# Nanobody substitutions at the surface of an MbtH-like protein

Target, an MbtH-like domain-containing protein from Gammaproteobacteria: MVVMAEELETRFVVVCNHEQQHALWPAFKPVPAGWQQVKSADSRENCLDYVNRSWTDIRPLSLQAL

Starting nanobody (numbered sequentially along the chain): QVKLEESGGGLVQAGRSLRLSCAASEHTFSDYIMGWFRQAPGKERESVAVISTDGRYTSYADSVKGRFTISRDNAKKTLYLQMNSLKPEDTAVYYCAATNVYGLGEVSWGQGTQVTVSS

This is the structural model for those sequences.
């Protein structure tokens, strides 16, 4: 259905990798290898707000030496 | 991929201020989380400040809280760092960095700008 296809194209999840990097990802697509879903499917705006609140150091963890 | 160019670095005396700017390419600037990072000689690159895509959320290293302010102007595609009450310990190359929230972990880096704080 056209409405369902448009809804699926505009909905996202948030995915995160082992380096604590975040991304918005289309909800209908399989999560890419090396990433895991950390937020359930939601609007673009809500997923973006989650990433904006959650990702406070954009370097990969492997570059965040102690 | 976004191209980033820092400016505003220089030699200043302790206690003074500098403002750094980072100009971004024409791409969709508002899709990027951005940050300032620094690297002193012989040390690892460290996070200084990070700002969300819309500027609503910011974070700072403990060593700069209350002295440095990150901001952005999405209409001008520019990131800023206001550095007040500078200390010799702030001496470093400062880098602008950006990551697209739709990308899978790529971080774009500027060339860096030198900040040197004399006592």
């Amino acid at each position: 259905m056209v409405v369902m296809a448009e809804e699926l194209e505009t909905r996202f999840v948030v995915v995160c990798n082992h380096e604590q990097q975040h991304a918005l990802w289309p909800a209908f697509k399989p999560v890419p290898a090396g990433w895991q879903q950390v937020k359930s499917a939601d609007s673009r705006e809500n997923c973006l707000d989650y990433v904006n609140r959650s990702w406070t150091d954009i370097r990969p963890l492997s570059l965040q030496a102690l | 991929q976004v191209k980033l160019e820092e400016s505003g670095g220089g030699l200043v005396q302790a206690g003074r201020s500098l403002r750094l700017s980072c100009a971004a390419s024409e791409h969709t600037f508002s899709d990027y989380i951005m940050g300032w990072f620094r690297q002193a000689p012989g040390k690892e690159r460290e996070s200084v400040a990070v700002i969300s895509t819309d500027g609503r959320y910011t974070s700072y290293a403990d060593s700069v809280k209350g002295r440095f302010t990150i901001s952005r102007d999405n209409a001008k595609k520019t990131l800023y760092l206001q550095m007040n009450s500078l200390k010799p310990e702030d001496t470093a190359v400062y880098y602008c960095a950006a990551t697209n929230v739709y990308g899978l972990g790529e971080v774009s880096w500027g060339q860096g700008t030198q900040v040197t704080v004399s006592s």

All structures and binding outcomes here were predicted by computer, not measured.

## Variant 1: D54N and T99A

The binder's D54, in CDR2, grazed target N52, while T99, in CDR3, rested against target W55 and I58. Substituting both gave a predicted gain, and this variant became the running best. N54 and A99 kept the same partners, so the contacts offered little explanation. Alanine may suit the nonpolar W55 and I58 better than threonine, but neither substitution was tested alone.

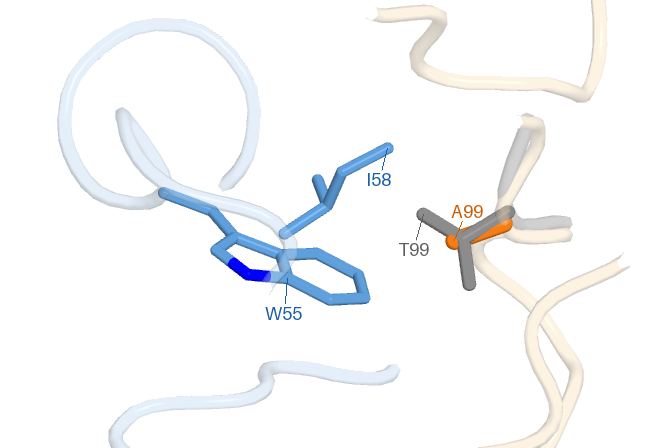
T99A beside target W55 and I58, with the old side chain gray, the new one orange and target residues blue. These views use one predicted model apiece and draw its polar contacts as dashes; the text follows the consensus of the predictions, so the two can differ.

## Variant 2: V50Y and L104W

In the running best, V50 of CDR2 touched target T56, and L104 of CDR3 nestled among target W25, P32 and W35. The doubly aromatic variant scored far below it. No reliable pose emerged, so new contacts could not be assigned. Either ring may have been too bulky.

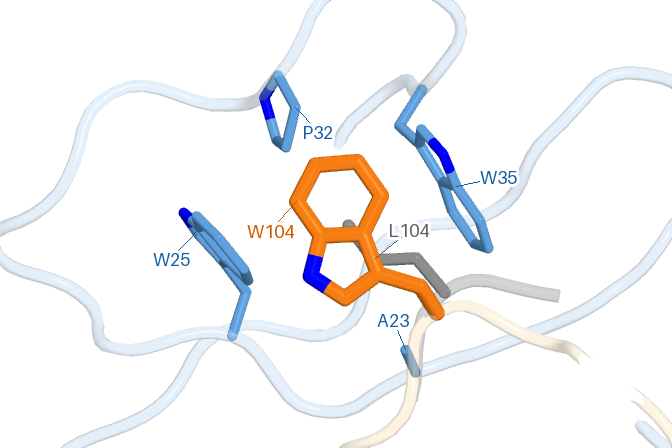
L104W with target A23, W25, P32 and W35.

## Variant 3: V50F and Y102W

Binder V50 lay against target T56, and Y102, in CDR3, against target F12 and L24. The pair of substitutions brought a predicted loss. Yet F50 extended its reach to target D57 and I58, W102 added target R44, and binder D31 formed a salt bridge with R44. These additions did not account for the result, though the larger rings may have fitted with strain.

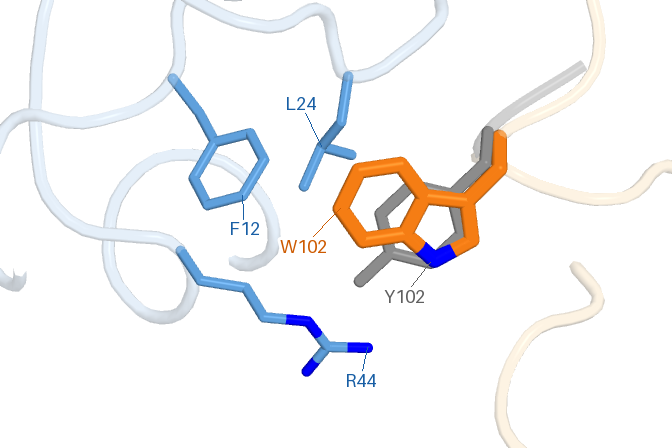
Y102W with target F12, L24 and R44.

## Variant 4: G105V

The backbone of G105, in CDR3, made a hydrogen bond to target Q21. With valine there, the nanobody was predicted to bind much more weakly. V105 touched target W55, but the bond to Q21 was gone. Glycine probably allowed a close approach or a backbone shape that a branched residue could not.

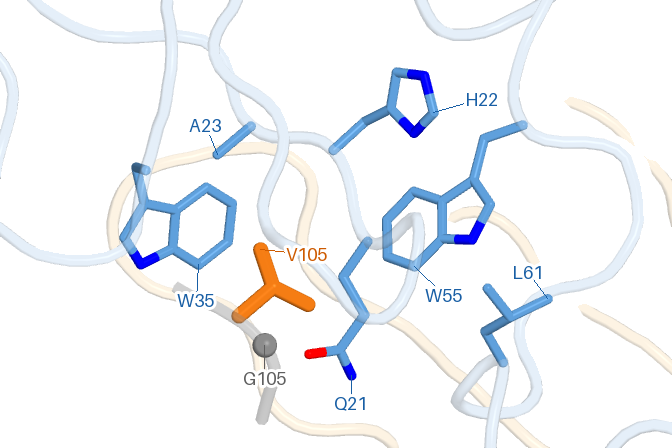
G105V amid target Q21, H22, A23, W35, W55 and L61.

## Variant 5: S52V and Y57M

In CDR2, S52 contacted target N52, and Y57 lay across target N52 and R53. Replacing both caused a large predicted loss. V52 still met N52, but M57 retained only R53, and binder T53 and V101 lost packing against target N52 and L24, respectively. Two nonpolar replacements may have suited this polar helix face poorly, though their effects could not be separated.

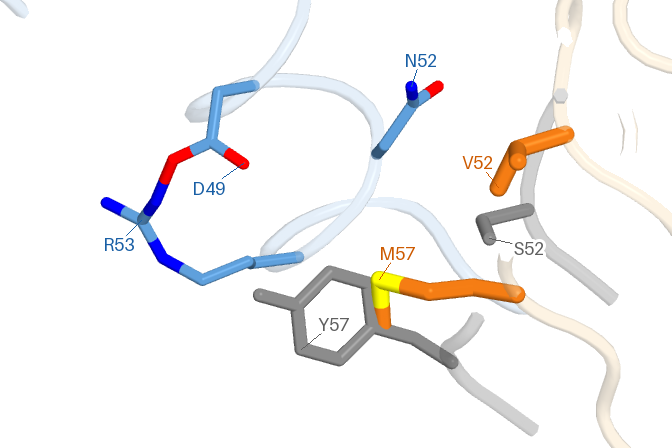
Y57M and S52V near target D49, N52 and R53.

## Variant 6: I33N

I33, in CDR1, leaned on target W55 and I58. The asparagine variant scored far below the running best. N33 kept W55 but lost I58, and the backbone hydrogen bond from binder T53 to target N52 disappeared. A polar amide was probably a poor partner for this hydrophobic patch.

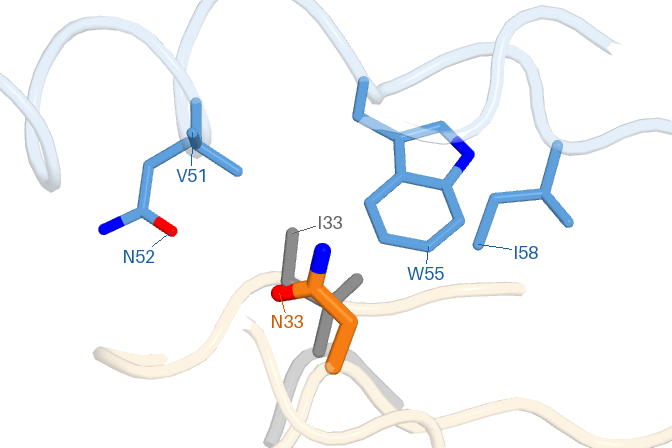
I33N with target V51, N52, W55 and I58.

## Variant 7: A97F

A97, at the base of CDR3, only brushed target I58. Phenylalanine produced a predicted loss. Its ring did engage I58, but binder A99 lost that same partner and binder G105 lost its bond to target Q21. The added bulk seemed to displace useful contacts.

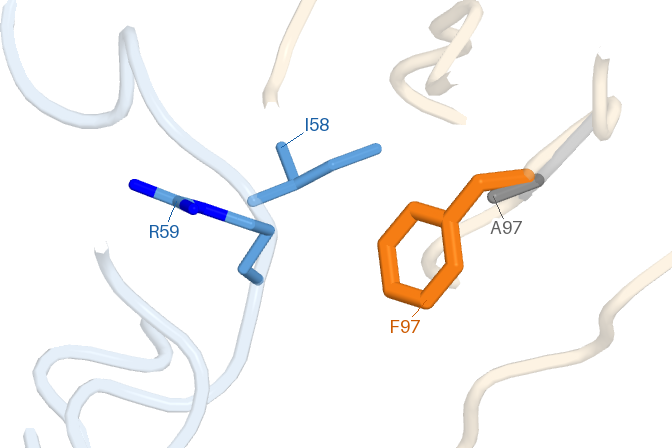
A97F beside target I58 and R59.

## Variant 8: Y57H

Binder Y57 covered target N52 and R53. The histidine variant was predicted to bind more weakly. H57 touched the same residues, leaving the cause unclear, although its smaller ring may have covered them less fully.

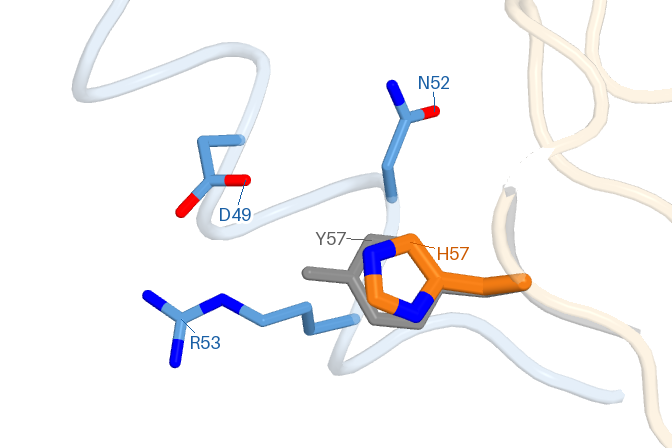
Y57H with target D49, N52 and R53.

## Variant 9: T53L

T53, in CDR2, held target N52 through packing and through hydrogen bonds from both backbone and side chain. Leucine scored below the running best. L53 kept the packing and the backbone bond but had no hydroxyl for the other, a likely cost. Binder A99 and V101 also slipped away from target I58 and L24, respectively.

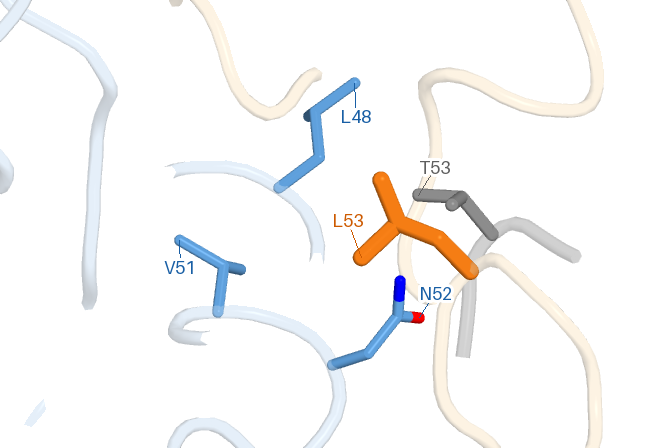
T53L near target L48, V51 and N52.

## Variant 10: S59L

S59, in CDR2, donated a hydrogen bond to the backbone of target T56. A predicted loss followed the substitution. L59 touched T56 without bonding to it, suggesting that nonpolar contact was an inadequate exchange for the hydroxyl.

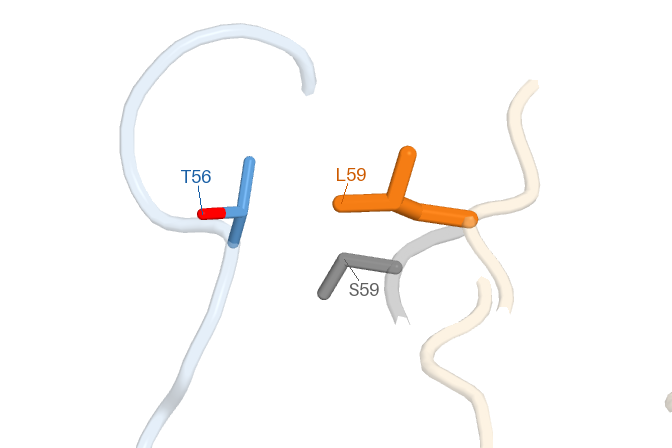
S59L beside target T56.

## Variant 11: A99V

Binder A99 sat against target W55 and I58. Valine scored about level with it, and the running best kept alanine. V99 met the same two residues, so the site apparently had room for a modestly larger side chain without rewarding it.

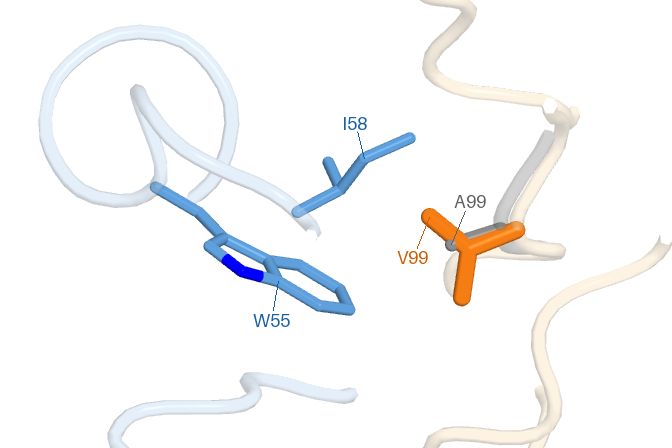
A99V against target W55 and I58.

## Variant 12: S52G and L104I

Binder S52 contacted target N52, while L104 fitted among target W25, P32 and W35. This variant was predicted to bind more weakly. G52 scarcely reached N52, and I104 kept both tryptophans but lost P32. Either the missing side chain or the shifted branch could have loosened the fit, despite new contacts elsewhere.

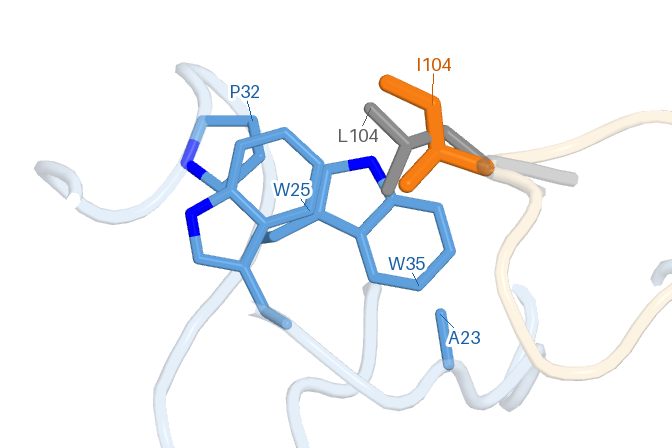
L104I with target A23, W25, P32 and W35.

## Variant 13: T53N

Binder T53 packed against target N52 and bonded to it through backbone and side chain. Asparagine led to a large predicted loss. N53 preserved a side-chain hydrogen bond but gave up the backbone bond and the packing. Taken with T53L, this suggested that threonine's compact shape mattered along with its polarity.

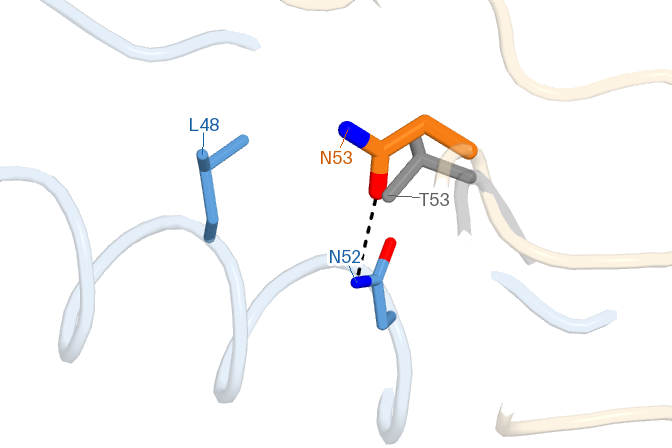
T53N near target L48 and N52.

## Variant 14: A99P

Binder A99 contacted target W55 and I58. The proline variant fell far below the running best. Both P99 and binder I33 lost I58, while binder T53 and V101 lost packing against target N52 and L24, respectively. Since valine had been tolerated, proline's constrained backbone was a likelier cause than its size.

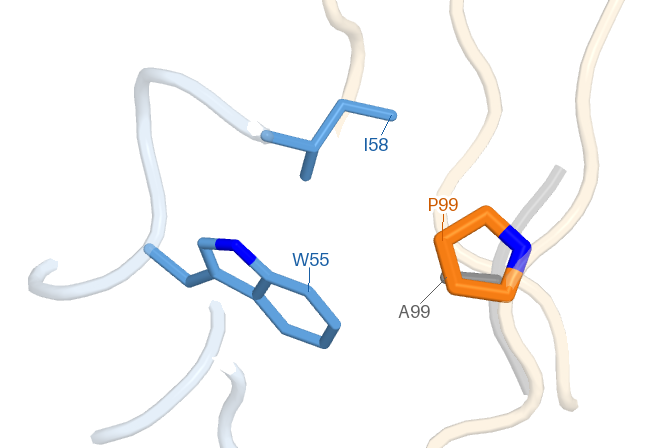
A99P with target W55 and I58.

## Variant 15: V50N

Binder V50 touched target T56. With asparagine, the nanobody was predicted to bind more tightly, and this variant became the running best. N50 kept T56, reached target D57 and formed a hydrogen bond to the backbone of target I58. Binder S47, in the framework, also bonded to D57. The amide probably supplied a polar partner for this target loop that valine could not.

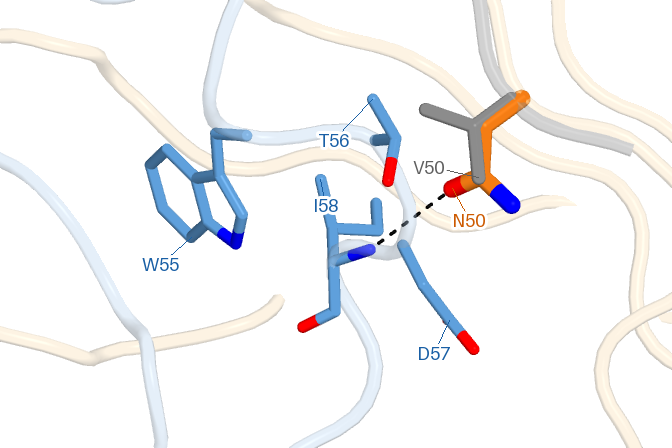
V50N alongside target W55, T56, D57 and I58.

## Variant 16: S52T and Y57W

In the new running best, binder S52 touched target N52, and Y57 lay over target N52 and R53 while hydrogen bonding to target D49. The substitutions together gave a large predicted loss. T52 still met N52, and W57 kept N52 and the D49 bond but left R53. Binder I33 lost target W55, and binder N50 lost target T56. The extra bulk at one or both positions may have shifted the nanobody on the target.

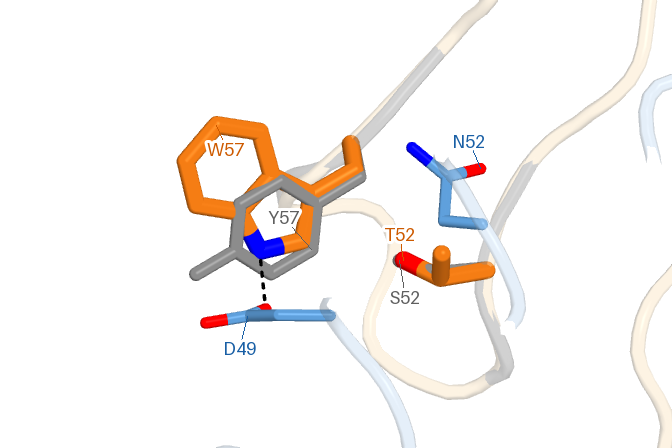
Y57W and S52T near target D49 and N52, with the old binder laid onto the new pose.

## Variant 17: S52P

Binder S52 rested against target N52. Proline scored below the running best. P52 retained that contact and binder Y57 gained a hydrogen bond to target R53, but binder T53 and V101 lost packing against target N52 and V51, respectively. Proline may have disturbed the shape of CDR2.

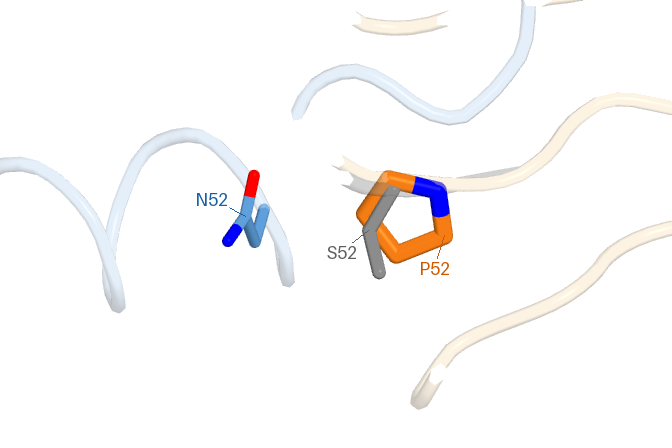
S52P beside target N52.

## Variant 18: I33F

Binder I33 contacted target W55 and I58. Phenylalanine resulted in a predicted loss. F33 added target T56 and D57, but binder V101 lost target L48 and V51, and binder T53 no longer packed against target N52. The ring probably held the binder away from the helix. Alongside I33N, this pointed to a need for both hydrophobicity and moderate size.

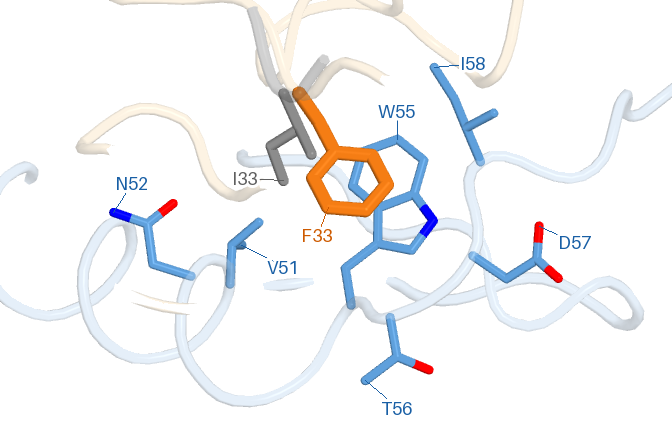
I33F amid target V51, N52, W55, T56, D57 and I58.

## What the predictions favor

The best design overall was variant 15, carrying V50N, D54N and T99A. It was predicted to bind much more tightly than the starting nanobody, with a confidently modelled interface.

Final nanobody: QVKLEESGGGLVQAGRSLRLSCAASEHTFSDYIMGWFRQAPGKERESVANISTNGRYTSYADSVKGRFTISRDNAKKTLYLQMNSLKPEDTAVYYCAAANVYGLGEVSWGQGTQVTVSS

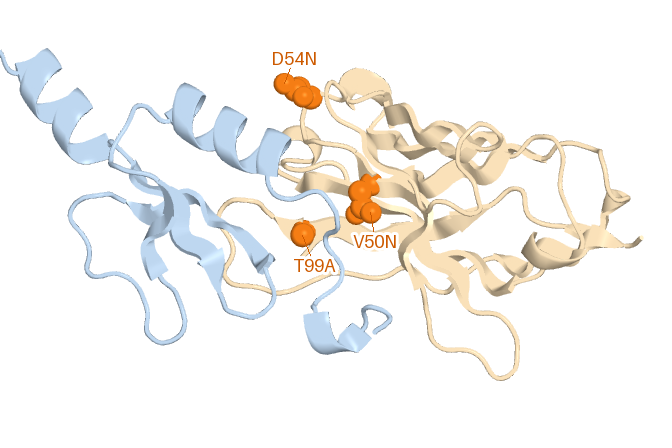
The final complex, with the target pale blue, the binder pale orange and side chains that differ from the start as orange spheres.

Against target W55 and I58, the predictions favored compact nonpolar side chains: isoleucine at binder position 33, alanine or valine at 99, and alanine at 97. In CDR3, L104 fitted among target W25, P32 and W35, and G105 bonded to target Q21. Binder V101 and Y102 covered target L24 and its neighbors, though neither was varied alone.

The target's polar surface favored well-placed hydrogen bonding groups. Binder S52 and T53 suited target N52, and Y57 spanned target D49, N52 and R53. Binder N50 and S59 bonded to the backbone of target I58 and T56, respectively.

The substitutions to avoid, by these predictions, were those that added large rings, put proline at binder position 52 or 99, put valine at 105, made 33 polar, or removed the hydroxyl at 53 or 59. Extra contacts at one position often came with losses elsewhere, whereas V50N added hydrogen bonds and preserved the existing fit.